Side-chain swaps in a minibinder against a bacterial peptidase C39-like protein

The surface that the binder covered on this bacterial peptidase C39-like family protein combined a partly hydrophobic helix, neighbouring loops and a strand bearing tryptophan and histidine. The 77-residue starting design met it mainly through helices 2 and 3. All structures and changes in binding were computed, not measured.

Target sequence: MQNELEYYKIGDSFGGNQEWFRNVLMYMGGCAAATACDSCIYLALRQGKEKLYPYDIHHLTKEDYIQFSMVMKPYLRPRVQGINKLSLYIEGFAKYLHDTGMQELKMGGFPGEYSAEKAAQQIKNQIDKGFPVPYLMLHHTMRKFKDFNWHWFLVVGYEETASDFKVKVATYGEATVFSLEELWNTGFEEKGGMILYEWEKIGYNIG

Starting binder sequence: MSLEEKLREIARTAKSFEELNQRLLEEVKKRGKGMSRYDKKLLGRTVQVIMVKYVLEPNPEERKHLSDISDDAIEFL

Co-folded model of the target and the binder:
């Protein structure tokens, strides 16, 4: 079983890329803000939620992405230890959603203490509903994850076989495929987790 | 020149926030050449800690200069 979001590109880049940023703090530590920017662009482009993106959603440019990162910066400001908790992402991005009139986008944390099997179930559910899944990795023991340590990125697809559950992630303008079992089981007790998006069901007058 | 000495020089001599940011960005890119993305993040933490140190324990002249060029310079907190 597999599913993948119809993601977006900016030129040849798979999503945006924090290495484009011209603000030094955002260049060094803007990955949470970039993940929120990518979420906004995806939802604006593919689910019609255009309030999320203040630029031309039908003509994506690198320059607009850089400027959008500066809009997002005060909500998800780079910190010395990074945005190293799910609650910091949720609290910061919720303020952006409030200020743009998009409070109907709800967020829940899925902490890394849950099993990889439960994480796989959540990823399937989110991707099948058309949501990218923000993912926070803290430390990892495996060298192949070195470029993703202490980093936020988006899960945008999955493939489940009889023997493996793979996830497709978007960060640094690239798509990379990982085994979720390896990605999730970091070898450290302190783990990050995921953000689960949901549209709040409001406006139905039930009585 | 050590990273701290270079950052102090940049902080003392930049004439605007735009110049401060550009010179810091250039230095970070230069020192980060060949590093993994994680090691670049560690470099970024070090830069941020040094700049916070200037704000919290300022040389009077450097503090006045930073505050004169923009309130955004204090964002390194």
């Amino acid at each position: 079983m597999q599913n993948e979001l119809e993601y977006y590109k900016i030129g040849d880049s798979f999503g945006g890329n924090q290495e484009w940023f011209r603000n030094v703090l955002m260049y060094m530590g803007g990955c949470a803000a970039a993940t929120a920017c990518d979420s906004c662009i995806y939802l604006a482009l593919r689910q019609g939620k255009e309030k999320l993106y203040p630029y031309d959603i039908h003509h994506l440019t690198k320059e607009d992405y850089i400027q959008f990162s500066m809009v997002m910066k005060p909500y998800l400001r780079p910190r010395v230890q990074g945005i190293n908790k799910l609650s910091l992402y949720i609290e910061g991005f919720a303020k952006y959603l409030h200020d743009t009139g998009m409070q109907e986008l709800k967020m829940g944390g899925f902490p890394g203490e849950y099993s990889a099997e439960k994480a796989a179930q959540q990823i399937k559910n989110q991707i099948d509903k058309g949501f990218p899944v923000p993912y926070l990795m803290l430390h990892h023991t495996m060298r192949k994850f070195k470029d993703f340590n202490w980093h936020w990125f988006l899960v945008v697809g999955y493939e489940e076989t009889a023997s493996d559950f793979k996830v497709k992630v978007a960060t640094y303008g690239e798509a990379t495929v990982f085994s979720l079992e390896e990605l999730w089981n970091t070898g450290f007790e302190e783990k990050g987790g995921m953000i689960l998006y949901e549209w709040e069901k409001i406006g139905y007058n039930i009585g | 020149m050590s990273l701290e000495e270079k950052l102090r020089e940049i902080a003392r001599t930049a004439k605007s926030f735009e110049e401060l940011n550009q010179r810091l960005l250039e230095e970070v890119k230069k020192r980060g050449k060949g590093m993994s993305r994680y090691d670049k993040k560690l470099l970024g933490r070090t830069v941020q800690v040094i700049m916070v140190k200037y704000v919290l324990e300022p040389n009077p002249e450097e503090r006045k200069h930073l505050s004169d060029i923009s309130d955004d310079a204090i964002e390194f907190l």

Residues belong to the binder unless assigned to the target.

Step 1. N21S shortened a helix 2 asparagine that hydrogen-bonded to the backbone of target R22 and V24. Where this swap was made, predicted affinity slipped. Serine only grazed target R22 and N23, probably being too short to anchor there.

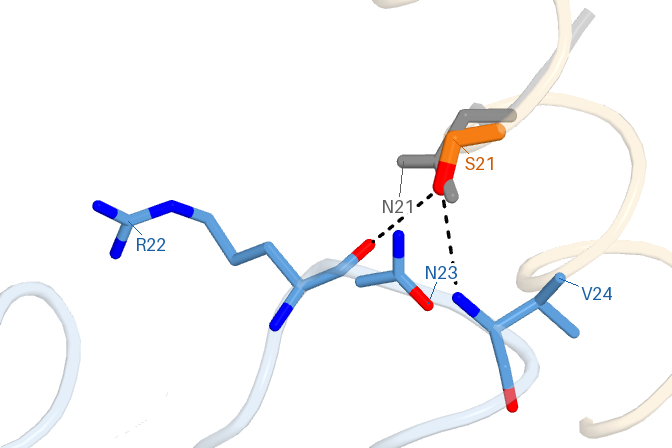
N21S beside target R22, N23 and V24, with the old side chain gray, the new one orange and target residues blue. Here and below, any dashes link polar atoms that lie close in one sampled model; the discussion ignores those that don't recur across predictions.

Step 2. Q48E/E75D altered a helix 3 glutamine bonded to the backbone of target P78 and V80, and a loop glutamate that skimmed the target. As a result, modelled affinity was neither gained nor lost. E48 kept its packing and the bond to target V80, which apparently sufficed, while D75 stayed peripheral.

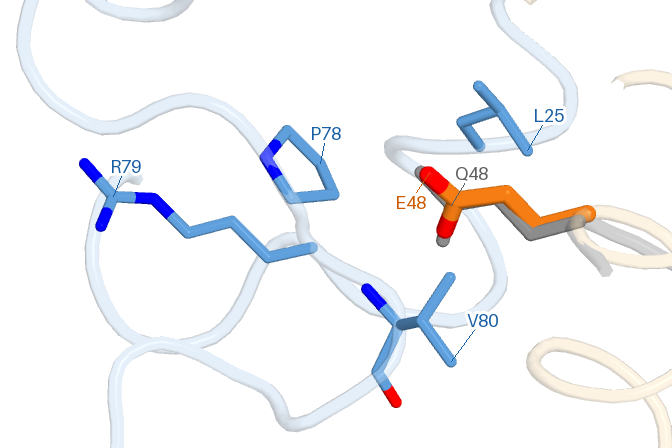
Q48E with target L25, P78, R79 and V80.

Step 3. K29A/R37I replaced a lysine resting on target Y27 and a helix 3 arginine that salt-bridged target E19 and contacted target D147 and Y172. When the binder carried both, its predicted affinity fell sharply. I37 kept the packing without the polar bonds, and A29 scarcely reached the tyrosine. Either loss could have contributed.

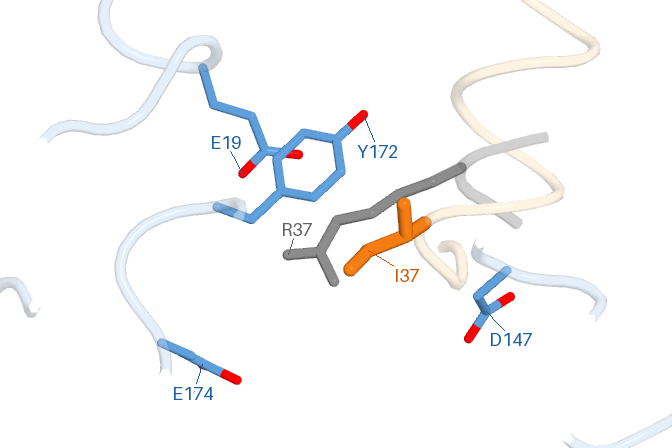
R37I with target E19, D147 and Y172.

Step 4. V28L/K41V changed a valine lying against target V24, Y27 and M28, and a lysine that packed against target W150 and hydrogen-bonded to target H151. Where these swaps were made, computed affinity declined. L28 retained only target M28, and the short, nonpolar V41 lost the strand, a plausible but unisolated cause.

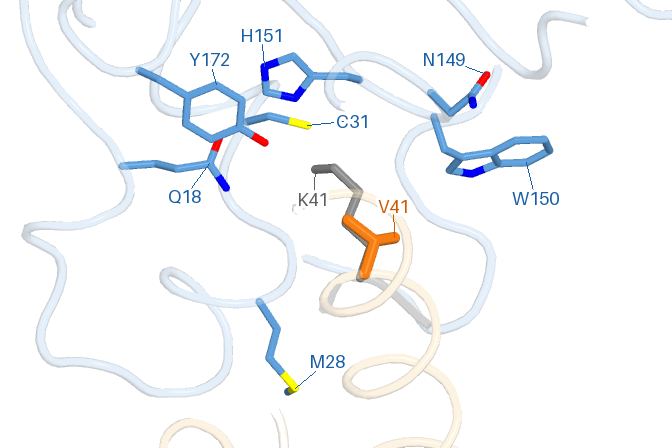
K41V with target M28, W150 and H151.

Step 5. V28L/Q48M enlarged the same valine and replaced the glutamine bonded to target P78 and V80. As a result, predicted affinity was essentially unchanged. L28 made little contact, but M48 settled against target L25 and M28, and F76 reached target V80. New hydrophobic packing may have offset the lost bonds.

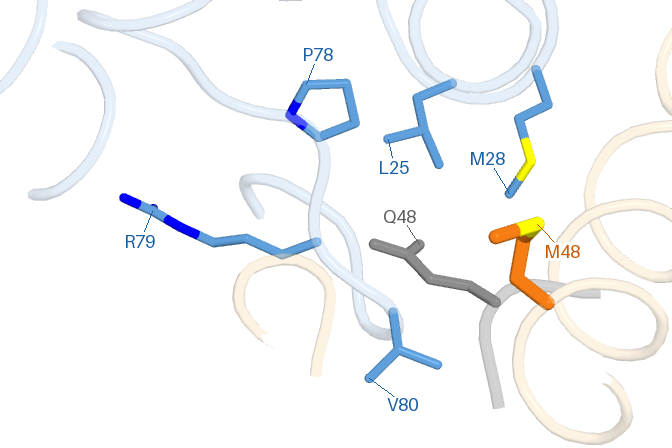
Q48M with target L25, M28, R79 and V80.

Step 6. K41Q removed the charge from the lysine contacting target W150 and H151. When the binder carried it, modelled affinity held steady. Glutamine bonded to the backbone of target N149 instead, suggesting that a polar link to this strand mattered more than charge.

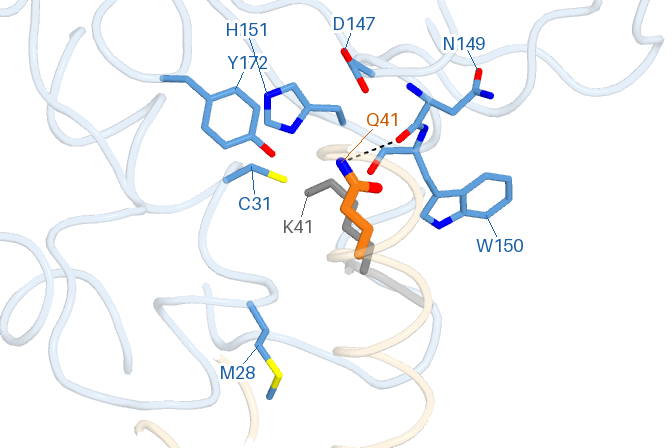
K41Q with target N149, W150 and H151.

Step 7. N21F/Y38H replaced the asparagine bonded to target R22 and V24, and a tyrosine nestled among target H139, K146, N149 and W150. Where both swaps were made, predicted affinity dropped steeply. The binder could not be placed reliably, so contacts offered no explanation.

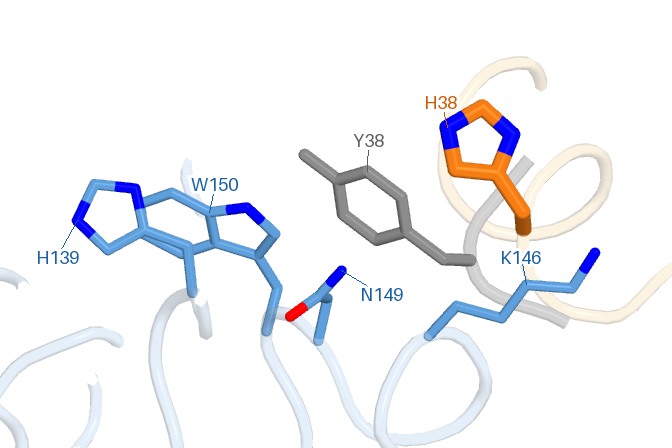
Y38H with target H139, K146, N149 and W150.

Step 8. R37E reversed the charge of the arginine paired with target E19. As a result, computed affinity moved little. The binder shifted, and E37 packed against and hydrogen-bonded to target W150, while Y38 and K41 lost some contacts. The tolerance may have depended on this different pose.

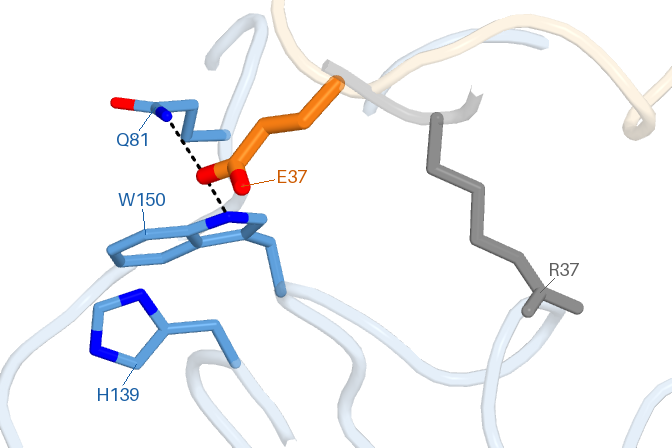
R37E near target Q81, H139 and W150, with the old binder laid onto the new pose.

Step 9. E61S changed a helix 4 glutamate with no stable target contact. When the binder carried it, predicted affinity rose, and this design became the running best. Serine made no stable contact either, but R37 gained a salt bridge to target D147, K40 bonded to target Y27, and V47 met target V24. The effect was presumably indirect.

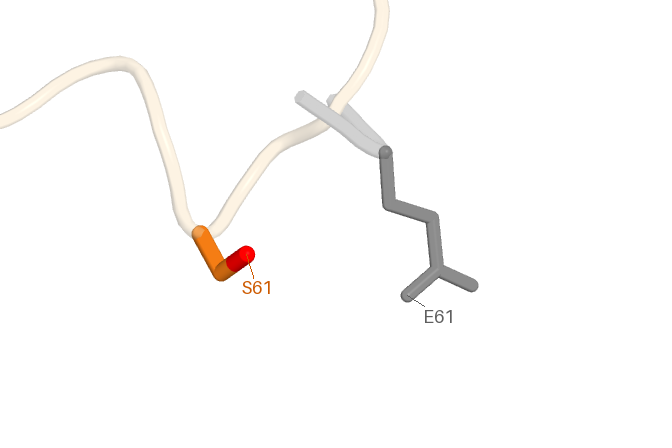
E61S, with the old binder laid onto the new pose and no target residue close enough to draw.

Step 10. P58G/D68E changed a loop proline and a helix 4 aspartate, neither in steady contact with the target. Where these swaps were made, modelled affinity climbed, and both joined E61S in the running best. G58 remained off the interface, while E68 formed a backbone hydrogen bond with target K73. S67 bonded to target R77 and I69 met target L25, as I74 and L77 lost contacts. The binder's tail seemed to have reseated, though neither swap could be credited alone.

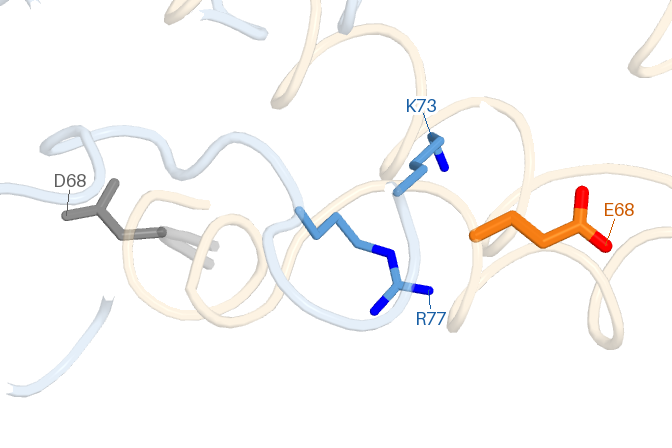
D68E with target K73 and R77, with the old binder laid onto the new pose.

Step 11. L25M/K41L replaced a leucine lying against target R22, V24 and Y27, and the lysine bonded to target W150 and H151. As a result, predicted affinity was reduced. M25 kept the same partners, whereas L41 touched the tryptophan without hydrogen bonding. As in step 4, the missing polar group was the likelier cause.

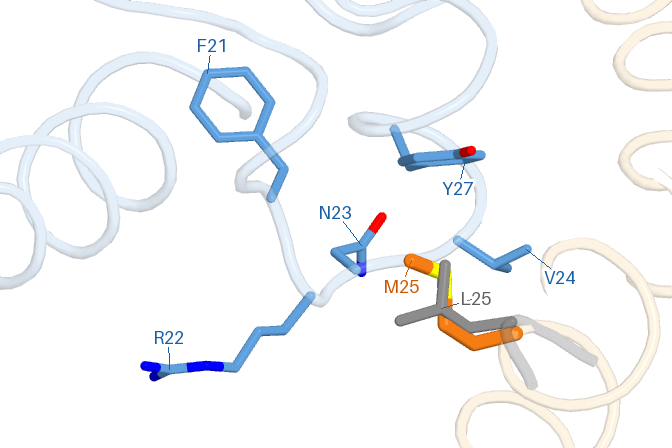
L25M with target R22, V24 and Y27.

Step 12. V47A/Q48M changed a valine seated against target V24, L25 and M28, and the glutamine now bonded to the backbone of target R79 and V80. When the binder carried both, computed affinity fell. A47 lost contact, and M48 packed without hydrogen bonds. Since Q48M had been tolerated in step 5, albeit in another background, the lost valine packing was the stronger suspect.

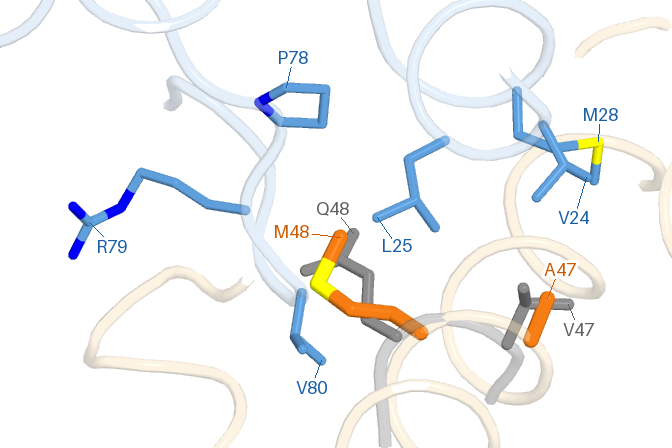
V47A/Q48M with target V24, L25, M28, R79 and V80.

Step 13. N21S/Q48E altered the amides bonded to the target backbone at R22 and V24 and at R79 and V80, respectively. Where these swaps were made, predicted affinity weakened. S21 hardly reached target V24, while E48 kept the bond to target V80. Steps 1 and 2 pointed to the serine as the main cost.

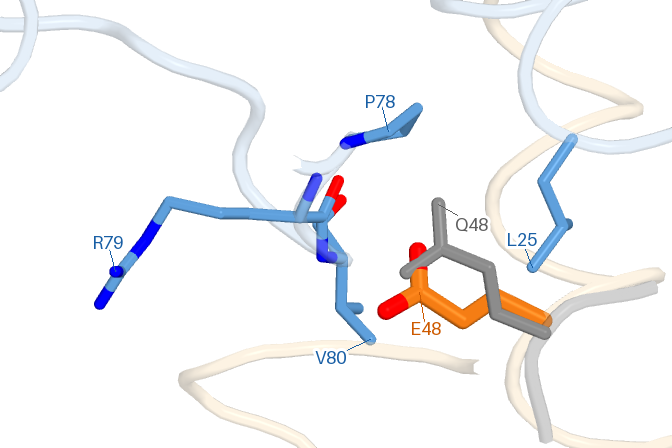
Q48E with target L25, P78, R79 and V80.

Step 14. D72L replaced a loop aspartate that salt-bridged target R79 and bonded to the backbone of target V80 and Q81. As a result, modelled affinity decreased. Leucine merely brushed target L25, probably because it could neither pair with the arginine nor accept hydrogen bonds.

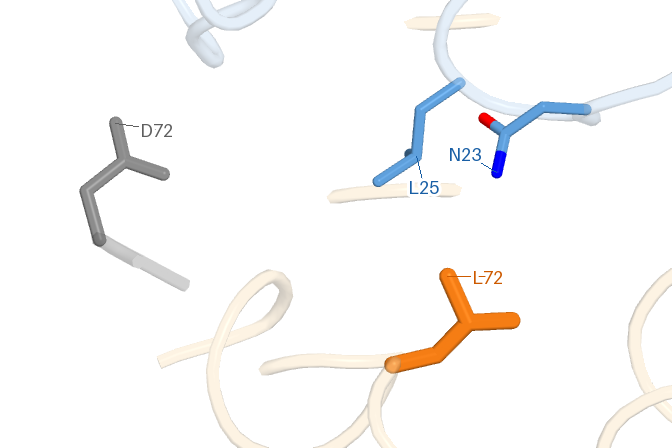
D72L near target N23 and L25, with the old binder laid onto the new pose.

Step 15. R37H replaced the arginine now salt-bridged to target E19 and D147. When the binder carried it, predicted affinity stayed level. Histidine kept the backbone hydrogen bond with target D147 and packed against that residue and target Y172. K40 picked up target E19, perhaps compensating.

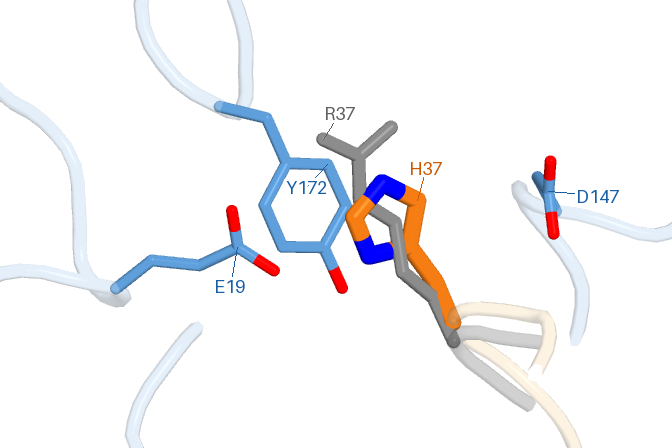
R37H with target E19, D147 and Y172.

Step 16. N21E/F76Y changed the asparagine bonded to target R22 and V24, and a loop phenylalanine resting on target V80 and Q81. Where both swaps were made, computed affinity was preserved. E21 bonded to target N23 instead, and Y76 added a hydrogen bond to target Q81. These may have made up for the lost backbone bonds.

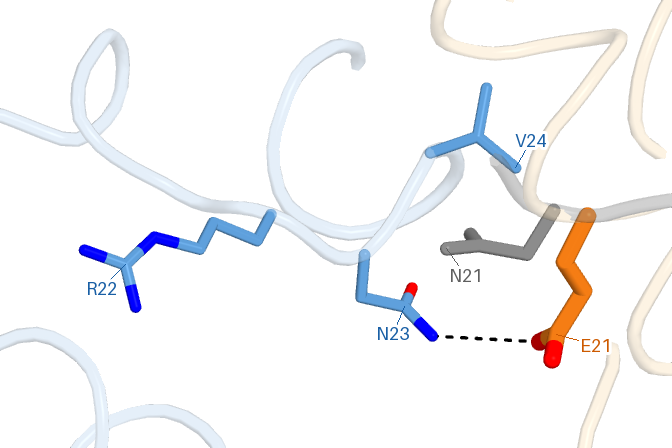
N21E with target R22, N23 and V24.

Step 17. R37A truncated the arginine that contacted target E19, D147 and Y172. As a result, predicted affinity diminished. Alanine touched only target N149. Given that histidine and glutamate had been tolerated, the position seemed to need a larger polar side chain, though not necessarily a positive one.

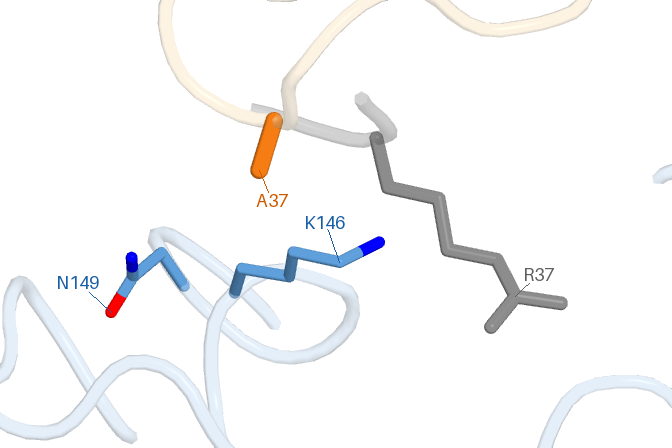
R37A near target K146 and N149, with the old binder laid onto the new pose.

Step 18. N21H/S70L replaced the asparagine bonded to target R22 and V24, and a loop serine that lightly touched target R77, P78 and R79. When the binder carried both, modelled affinity fell sharply. H21 kept the bond to target V24 but not R22, L70 made no steady contact, and L24, R45 and V47 lost contacts. Added bulk may have disturbed the fit, but neither swap was tested alone.

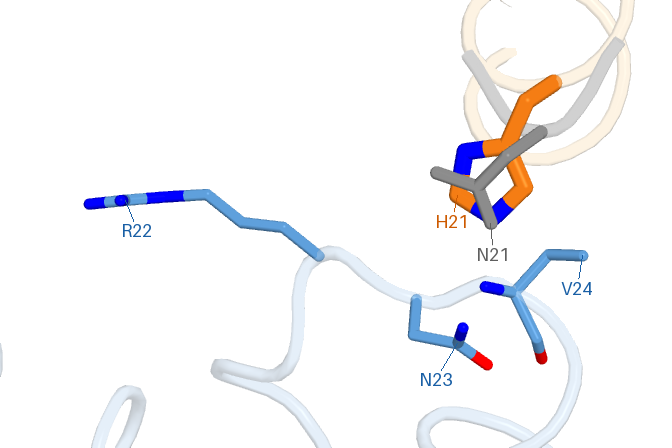
N21H with target R22, N23 and V24.

The best design overall was that of step 10, carrying P58G/E61S/D68E. Its interface was confidently modelled, and its predicted binding was far better than that of the starting design.

Final binder sequence: MSLEEKLREIARTAKSFEELNQRLLEEVKKRGKGMSRYDKKLLGRTVQVIMVKYVLEGNPSERKHLSEISDDAIEFL

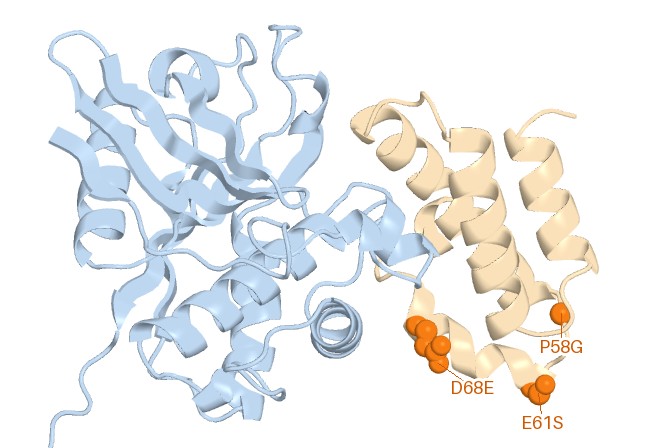
The final complex, with the target pale blue, the binder pale orange and side chains that differ from the start as orange spheres.

The predictions favored hydrophobic cover for target V24, L25, Y27 and M28, supplied by binder L24, L25, V28, L43, V47 and M51, with polar anchors around it. These were asparagine at 21 for the target R22–V24 backbone, a sizeable polar residue at 37 near target D147, lysine or glutamine at 41 for the target N149–H151 strand, and aspartate at 72 for target R79–Q81. Y38 also packed against target W150, although its contribution was never isolated. Position 48 appeared more permissive, and the gains came from swaps outside the original contacts, in and just before helix 4.

The predictions argued against serine at 21, alanine at 37 and leucine at 72. Less certainly, because they were tested only in pairs, they also disfavored rings at 21, aliphatic residues at 41, isoleucine at 37 and alanine at 47.